# An antibody Fv against an arabinose operon regulatory protein

## The starting design

The starting design was an antibody Fv docked against a largely helical face of an arabinose operon regulatory protein from Mycoplasmatota, whose sequence here may cover just one domain. All structures and binding effects described are computed estimates that experiments would have to confirm.

Target: MNIKSHTNKTEQIIQNAVKYINSNYSDLNVSLESVSDYLNISVSYLSMLFSKNQKISFNKYLVKVRMEKAKELLKFTKDKVINISRLVGYNEVYYFSHSFKKYTGVSPKEFRANV

Starting design: VH: QVQLVQSGAEVKKPGSSVKVSCKASGGTFSRYGIGWVRQAPGQGLEWVGSVTPTYGITNYARKFQGRVTITADKSSNIAYMELTSLRFEDTAVYYCARVHVWPEPGTGRVTLLGIDVWGQGTTVTVSS VL: QSALTQPPSASGSPGQSVTISCTGTYNDVGRFDYLSWYQQHAGKVPKLMIFEDEPFDSGVPDRFSGSKSGNTASLTVSGLQAEDEADYYCSSYAKRQNIIVFGGGTKLTVL

Predicted structure:
Amino acid sequence: MNIKSHTNKTEQIIQNAVKYINSNYSDLNVSLESVSDYLNISVSYLSMLFSKNQKISFNKYLVKVRMEKAKELLKFTKDKVINISRLVGYNEVYYFSHSFKKYTGVSPKEFRANV
Amino acid sequence: QVQLVQSGAEVKKPGSSVKVSCKASGGTFSRYGIGWVRQAPGQGLEWVGSVTPTYGITNYARKFQGRVTITADKSSNIAYMELTSLRFEDTAVYYCARVHVWPEPGTGRVTLLGIDVWGQGTTVTVSS
Amino acid sequence: QSALTQPPSASGSPGQSVTISCTGTYNDVGRFDYLSWYQQHAGKVPKLMIFEDEPFDSGVPDRFSGSKSGNTASLTVSGLQAEDEADYYCSSYAKRQNIIVFGGGTKLTVL
């Protein structure tokens, strides 16, 4: 058994998961389930590998990607906050505003006013 | 589209109780709270409390603790507010409301993010 | 007696701008967490107009806007129209009490 080849495969799985998230974060249906289905592995295996290799949970990583893109859209566009929330994968502005405030410490409009 | 339909007007005597129902249609309770807000004649809006059925979490404004019980039946999508030991000052329109909530892990609490849908209101009159 | 204080009335003529203030008496409510503004026409149910200083959806005219600074939040109605005559309530989340707090309301009259 090639232990080095096994390690490369688990690293490749996680890199493919990260690429999938970075390309599809705007889809509100992105989840451990949808990414595990895409990669053809179990949910529990993906969750364990992701946390081990990325040092944060799958869900925390997804929130990070969405919030960093939201910051970019707030800075470089004049889109309304409700539209930005949809563009980054939230179907309810309440959840987006709560997550953004938790992530940055300020509301989306306050963030925009200070950039 | 979520709609909230409330039970009809009530006339009650001081010292009695009232139970108002609120039926939600067009969705489940799975991510929402059902809140209760009252408005006395000519007065402003006042928070009474809420239930978040999915997590079994209730919250009551301090003014109403001990007199109010808010419950929900998830199978029927009906929430209830019961107010006991009624006083003349409890005369008001009682609104149920859909509340966006965020569960706070390990606390037994939800954060109340806001109200986007209101029921039609139920007039409760406390009269001798 | 509300922890959020609003003037009891405001007025303006058609086409003018009117600003309605909402002042928090405690630091908890004065942070204006999840600040909302509700419109209530006489005999009607409240309607959400502004969430976190912006119109809530496309059904709310862009002439309605919100802002906040320090312990004071403001609703501004520009290009005032007759149908804007209503009561207006601010609200915020009070974390320590774990409740939604409403302002006392402002009756807006269009002259």

Residues are numbered sequentially along each chain, not by an antibody scheme, and the binder's are marked heavy or light.

The Fv sat over three aromatic target residues, Y94, Y95 and H98. From CDR-H3, heavy L113 packed against all three, heavy W102 against Y95 and H98, and heavy D116 against Y94. Light F51 and F56 also met target Y94, while light Y34 hydrogen-bonded to target H98.

Polar contacts ringed this patch. Heavy R31, Y32 and H100 converged on target E92. Light D33 and E52 formed salt bridges with target K101, as did light D62 with target K80. Light E54 hydrogen-bonded to the backbone of target V81, and light D53 and G66 made backbone hydrogen bonds with target K109.

## CDR-L2 and the heavy-chain loops

Round 1 combined heavy G114Y, light D53S and light F56W, and predicted affinity fell sharply against the starting design. Heavy G114 had grazed target Y94, light F56 had packed on it, and light D53 had rested against target K109. The variant could not be placed reliably, so its contacts were unknown. Two larger rings near Y94 may have crowded the site, but no single swap could be blamed.

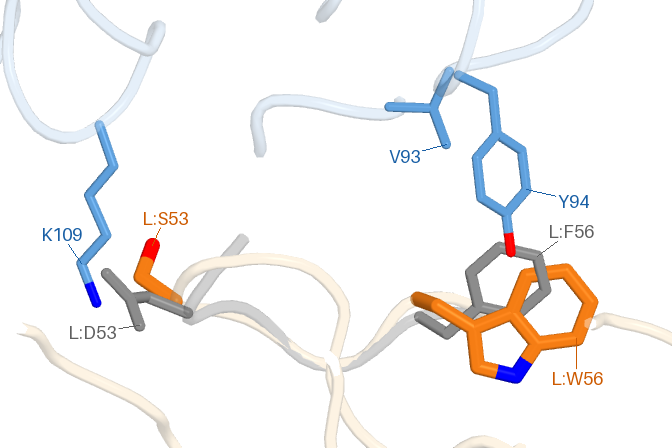
Light F56W and D53S, laid onto the earlier pose near target V93, Y94 and K109, with old side chains gray, new ones orange and target residues blue. Each close-up shows one of several predicted models, with close polar atoms joined by dashes; the description keeps to bonds found in a majority of the models.

Round 2 paired heavy Y32I with light D53G, which improved predicted affinity. Heavy Y32 had packed on and hydrogen-bonded to target E92, whereas the isoleucine only brushed target Y95. The glycine kept little of the aspartate's contact with target K109, and light G66 lost its bond to that lysine, although light K68 gained a salt bridge to target E110. With more lost than gained, the contacts did not readily explain the result. Both swaps were carried forward in what became the current lead.

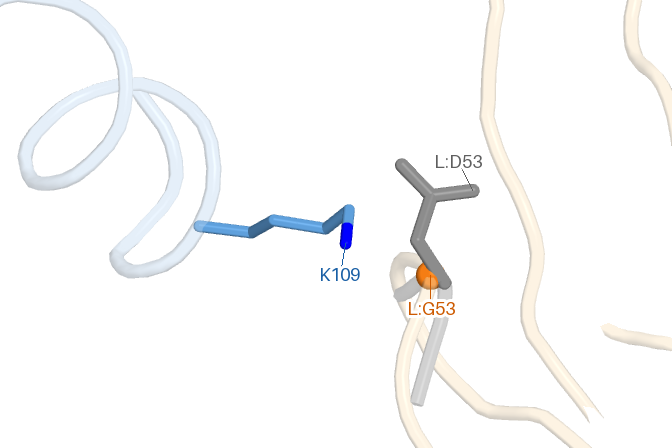
Light D53G beside target K109.

Round 3 made the single swap light F51L, which put predicted binding far below the current lead. This framework phenylalanine had packed against target V93, Y94 and S97, and without it no dependable pose emerged. Leucine is also hydrophobic, but it is smaller and has no flat face, so the ring's size and shape probably mattered.

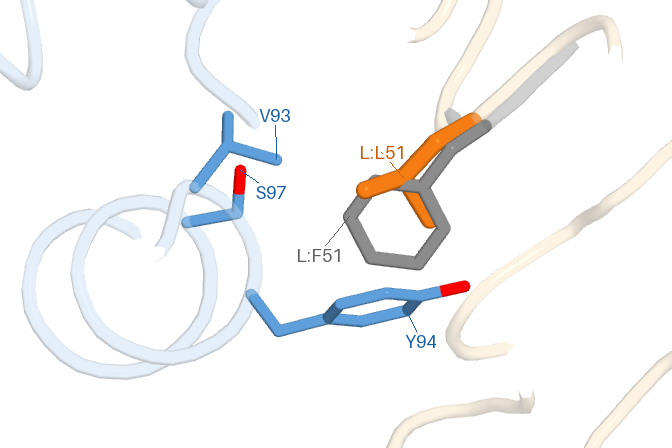
Light F51L with target V93, Y94 and S97.

Round 4 brought heavy H100Y, light F56L and light A94D together, and the computed verdict was stronger binding. Heavy H100 by then packed only on target Y94; the longer tyrosine also reached Y95 and E92, hydrogen-bonding to the latter. Light L56 covered target V93 and Y94 as the phenylalanine had, and light position 94 made no lasting contact with either side chain. Light F51 lost touch with target V93, and the light K68 salt bridge disappeared. All three swaps entered the current lead, with the credit unassigned.

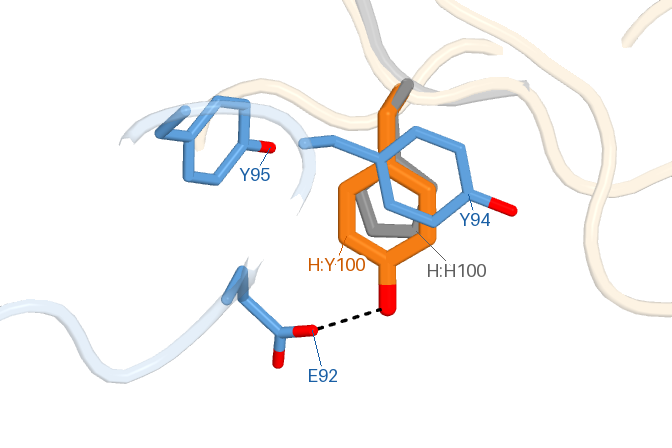
Heavy H100Y with target E92, Y94 and Y95.

## CDR-H3 and the aromatic patch

Round 5 reversed one of those swaps with heavy Y100H, and modelled binding moved neither up nor down to any clear degree. The histidine kept the packing on target Y94 but gave up Y95 and E92. The tyrosine's extra contacts therefore seemed to add little, suggesting that the previous gain owed more to one or both light-chain swaps. The current lead kept heavy Y100.

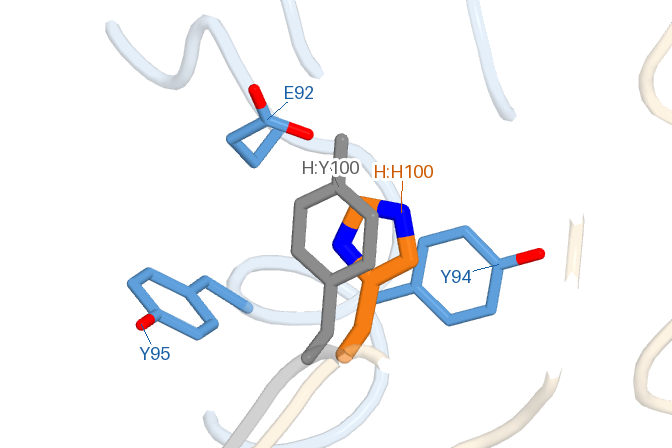
Heavy Y100H with target E92, Y94 and Y95.

Round 6 tried heavy G114R, and the variant's predicted affinity dropped steeply. The glycine had only skimmed target Y94, and the arginine variant found no convincing pose. Glycine fits where side chains cannot and permits unusual backbone angles, so it may have supplied clearance or shaped CDR-H3. Either role would also fit the loss seen when tyrosine occupied this position in round 1.

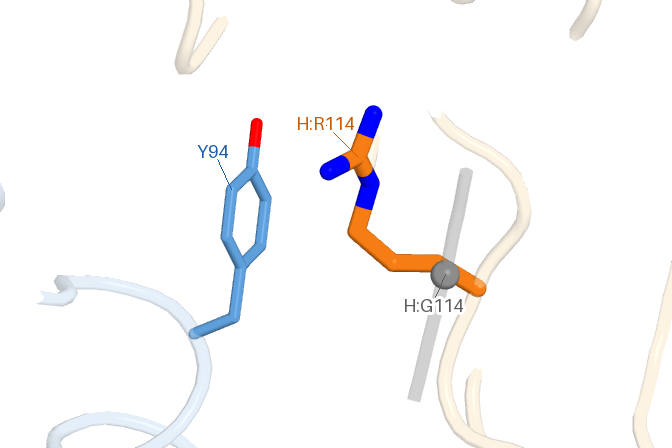
Heavy G114R near target Y94.

Round 7 changed its neighbour with heavy L113K, greatly weakening predicted affinity. The leucine had lain against target Y94, Y95 and H98 at once, and the lysine variant had no trustworthy placement. A branched hydrocarbon suits a space among aromatic rings, whereas lysine probably brought a charge that was costly to bury there.

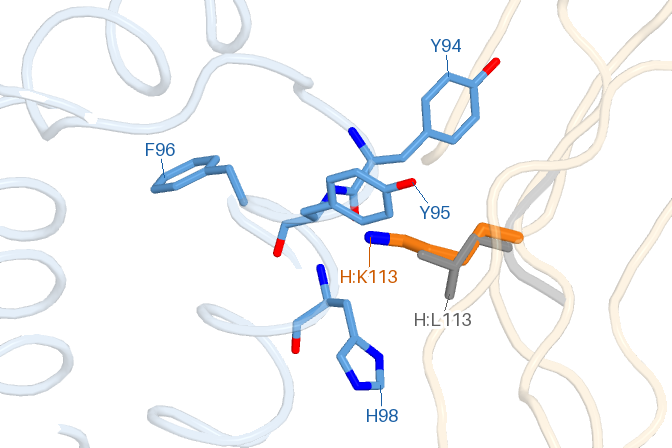
Heavy L113K, laid onto the earlier pose, with target Y94, Y95, F96 and H98.

Round 8 combined heavy Y100H with light G53D, placing predicted binding below the current lead. The histidine again packed only on target Y94. Light G53 had by now made a backbone hydrogen bond to target K109, which the aspartate kept while adding some packing. Heavy E104 gained a salt bridge to target K102, but heavy R31 lost its backbone bond to target Y95, heavy L113 slipped off that ring, and light K68 came near the like charge of target K101.

Because heavy Y100H alone had been neutral, the aspartate was the likelier cause, at least in this pairing. Glycine may have let CDR-L2 settle in a way that suited the wider interface, which would agree with round 2.

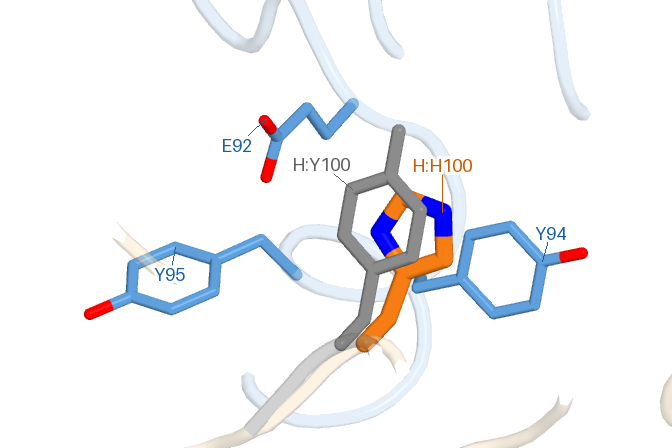
Heavy Y100H with target E92, Y94 and Y95.

## The rim and the packing beside it

Round 9 tested light D33Y alone, and the prediction was weaker binding. The aspartate had packed against target K101 and formed a salt bridge with it, while the tyrosine made no persistent contact. Light K68 again sat close to that lysine. The swap probably removed a useful negative charge from between two positive ones.

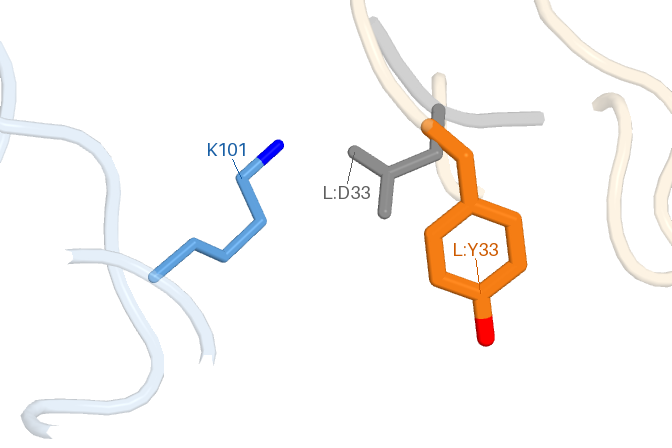
Light D33Y near target K101.

Round 10 introduced heavy F29S, and modelled binding moved upward. Neither side chain held a contact with the target, so the interface offered no direct explanation. Phenylalanine here often tucks into an antibody's own fold, and replacing it may have altered how CDR-H1 sat. The swap joined the current lead.

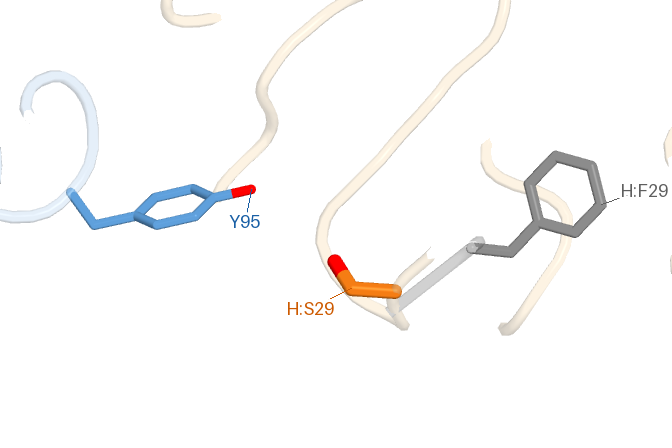
Heavy F29S, with target Y95 shown.

Round 11 paired heavy I115M with light L56F, and predicted affinity decreased greatly. The swapped residues kept their partners: heavy 115 still just reached target Y94, and light 56 still packed on V93 and Y94. The changes lay around them. Heavy L113 lost target H98, light F51 lost target S97, and light E54 traded its bond to the target V81 backbone for a salt bridge with K109.

New contacts from heavy V101 to target Y95 and from light L48 to target Y94 evidently did not compensate. The pattern suggested a shifted fit. A preference for leucine at light 56 would agree with round 4, but the methionine could equally have been responsible.

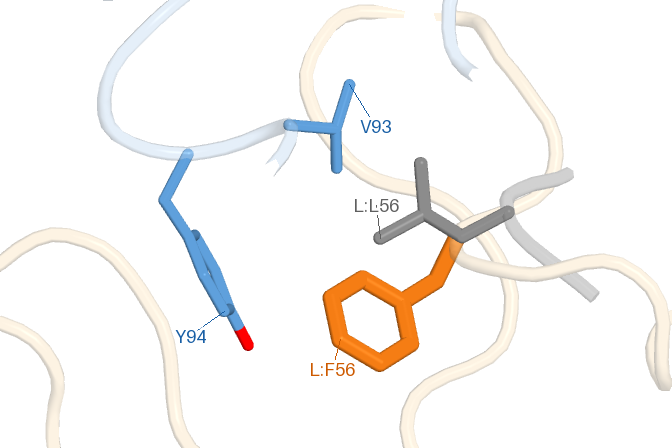
Light L56F against target V93 and Y94.

Round 12 grouped heavy S29Y, light D33S and light E54L, for a large loss of predicted affinity. Heavy Y29 gained packing and a hydrogen bond with target E92, but light S33 no longer engaged target K101. Light L54 packed on target V81 and K109 yet could not supply the glutamate's hydrogen bond to the V81 backbone, and the salt bridge from light D62 to target K80 also went. Removing two acids from a lysine-rich rim was a plausible cause, consistent with round 9, though the swaps were not separated.

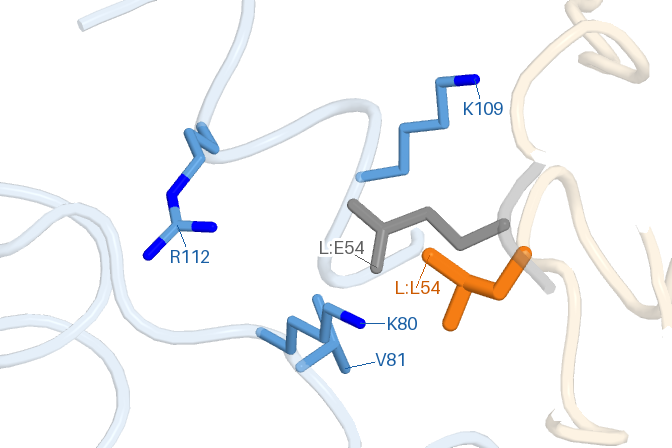
Light E54L with target K80, V81, K109 and R112.

## CDR-H1, CDR-L1 and CDR-L3

Round 13 applied heavy R31Y, heavy I32H and light Y34K, which left predicted binding far beneath the current lead. Heavy R31 had packed on target Y95 and made a backbone hydrogen bond with it, while heavy I32 had lain at its fringe. Light Y34 had hydrogen-bonded to target H98 and packed on H98 and K101. No reliable complex was obtained. A lysine beside target K101 could have been repelled, but the heavy-chain swaps may also have contributed.

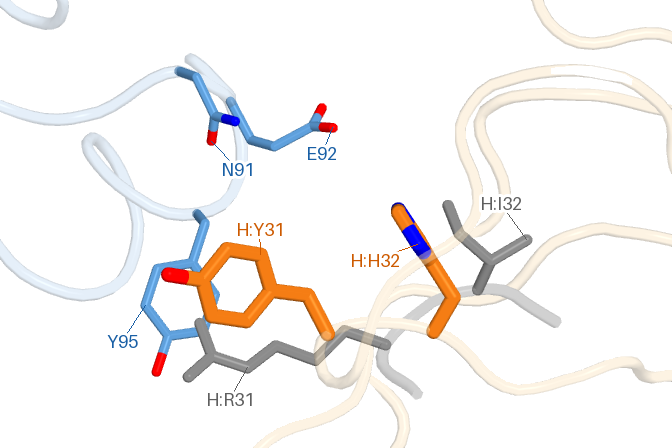
Heavy R31Y and I32H near target N91, E92 and Y95.

Round 14 combined heavy I32W, heavy Y100G and light Y34H, and computed binding was much weaker. Again the pose was too uncertain to read. Tryptophan added bulk near target Y95, glycine removed the ring that had packed on target Y94, and histidine shortened the side chain serving target H98 and K101. Any could have hurt. Both variants lacking light Y34 had fared badly, but both had also changed heavy I32.

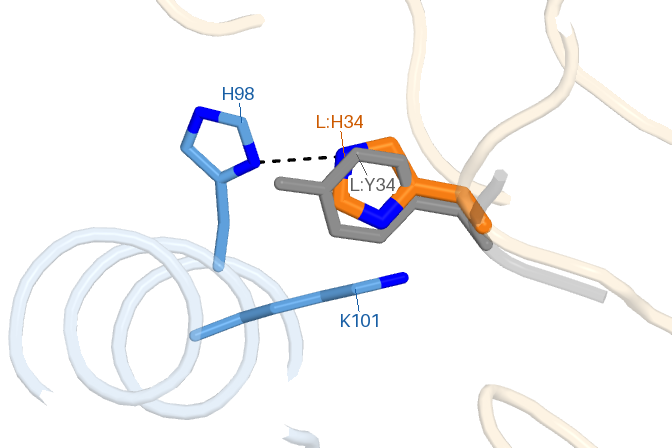
Light Y34H with target H98 and K101.

Round 15 made light L35V and light Y93D, and modelled binding stayed about level. Neither position held the target before or after, which probably explained the tolerance. Light K68 approached target K101 once more, so that proximity did not always bring a penalty. Neither swap was kept.

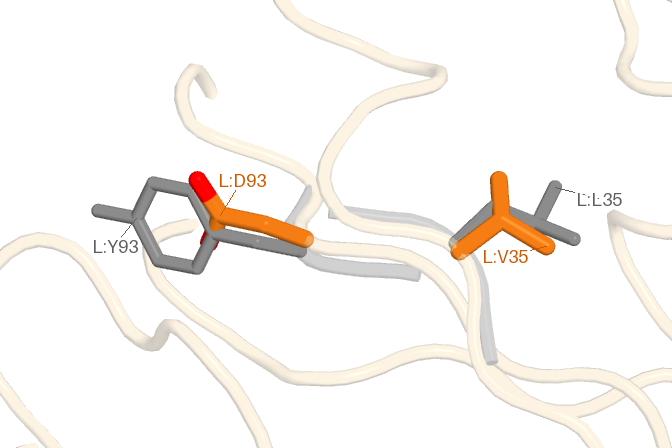
Light L35V and Y93D, with no target residue near enough to draw.

Round 16 tried light Q97L, and predicted affinity was essentially maintained. This CDR-L3 position had no stable target contact as either glutamine or leucine, so the added hydrophobic surface apparently had nothing to pack against. The current lead stood.

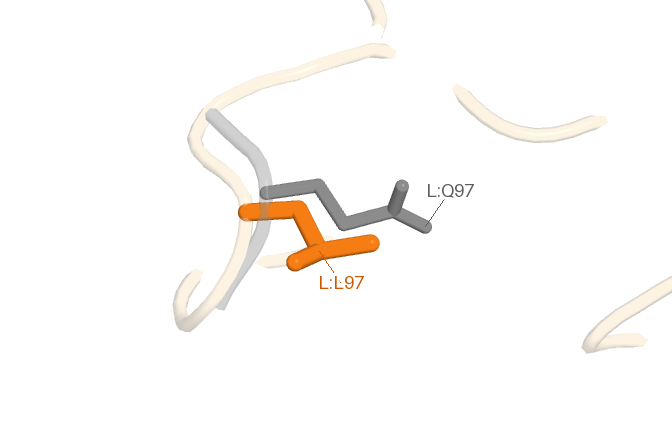
Light Q97L, with no target residue close enough to be shown.

Round 17 tested heavy R31W, which weakened predicted affinity. Tryptophan preserved both the backbone hydrogen bond and the packing with target Y95, so the contacts did not account for the loss. Arginine's flexibility, or its charge in the vicinity of target E92, may have suited this edge better. The swap was dropped.

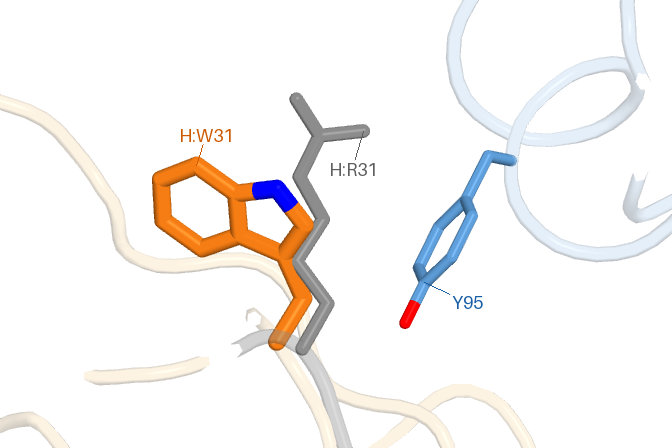
Heavy R31W against target Y95.

## What the target wants

The best design overall was the lead from round 10, carrying heavy F29S, Y32I and H100Y with light D53G, F56L and A94D. Its predicted binding was far better than the starting design's, and its interface was modelled with moderate confidence.

Final design: VH: QVQLVQSGAEVKKPGSSVKVSCKASGGTSSRIGIGWVRQAPGQGLEWVGSVTPTYGITNYARKFQGRVTITADKSSNIAYMELTSLRFEDTAVYYCARVYVWPEPGTGRVTLLGIDVWGQGTTVTVSS VL: QSALTQPPSASGSPGQSVTISCTGTYNDVGRFDYLSWYQQHAGKVPKLMIFEGEPLDSGVPDRFSGSKSGNTASLTVSGLQAEDEADYYCSSYDKRQNIIVFGGGTKLTVL

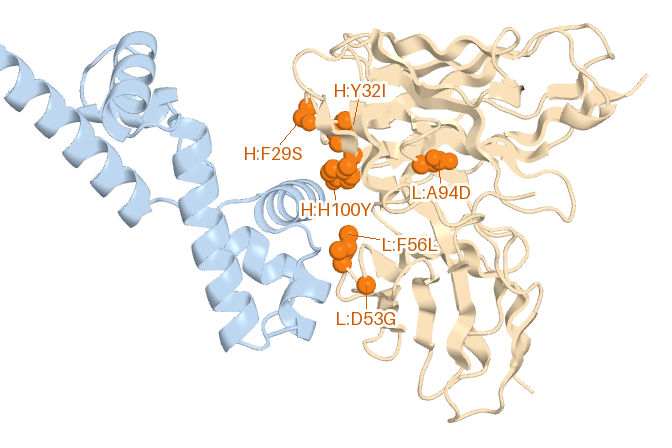
The whole final complex, with the target pale blue, the binder pale orange and side chains that differ from the start as orange spheres.

At the centre, the predictions favored close hydrophobic packing on target Y94, Y95 and H98. Single swaps supported leucine at heavy 113, glycine at heavy 114 and phenylalanine at light 51. Tyrosine and histidine served about equally at heavy 100. Leucine at light 56 and tyrosine at light 34 had support only from combined swaps, and heavy W102 and D116 held their contacts but were never varied.

Around the rim, the predictions favored aspartate at light 33 facing target K101 and arginine at heavy 31 beside target Y95. Less directly, they supported glycine at light 53 by target K109 and glutamate at light 54 by target V81. Light E52 and D62, both untested, supplied further acids for target K101 and K80. Serine was preferred to phenylalanine at heavy 29, despite making no lasting contact.

The changes they argued against were a positive charge at heavy 113, bulk at heavy 114, loss of the light 51 ring and removal of acids facing the target's lysines. Extra contacts alone were no guide to better predicted binding.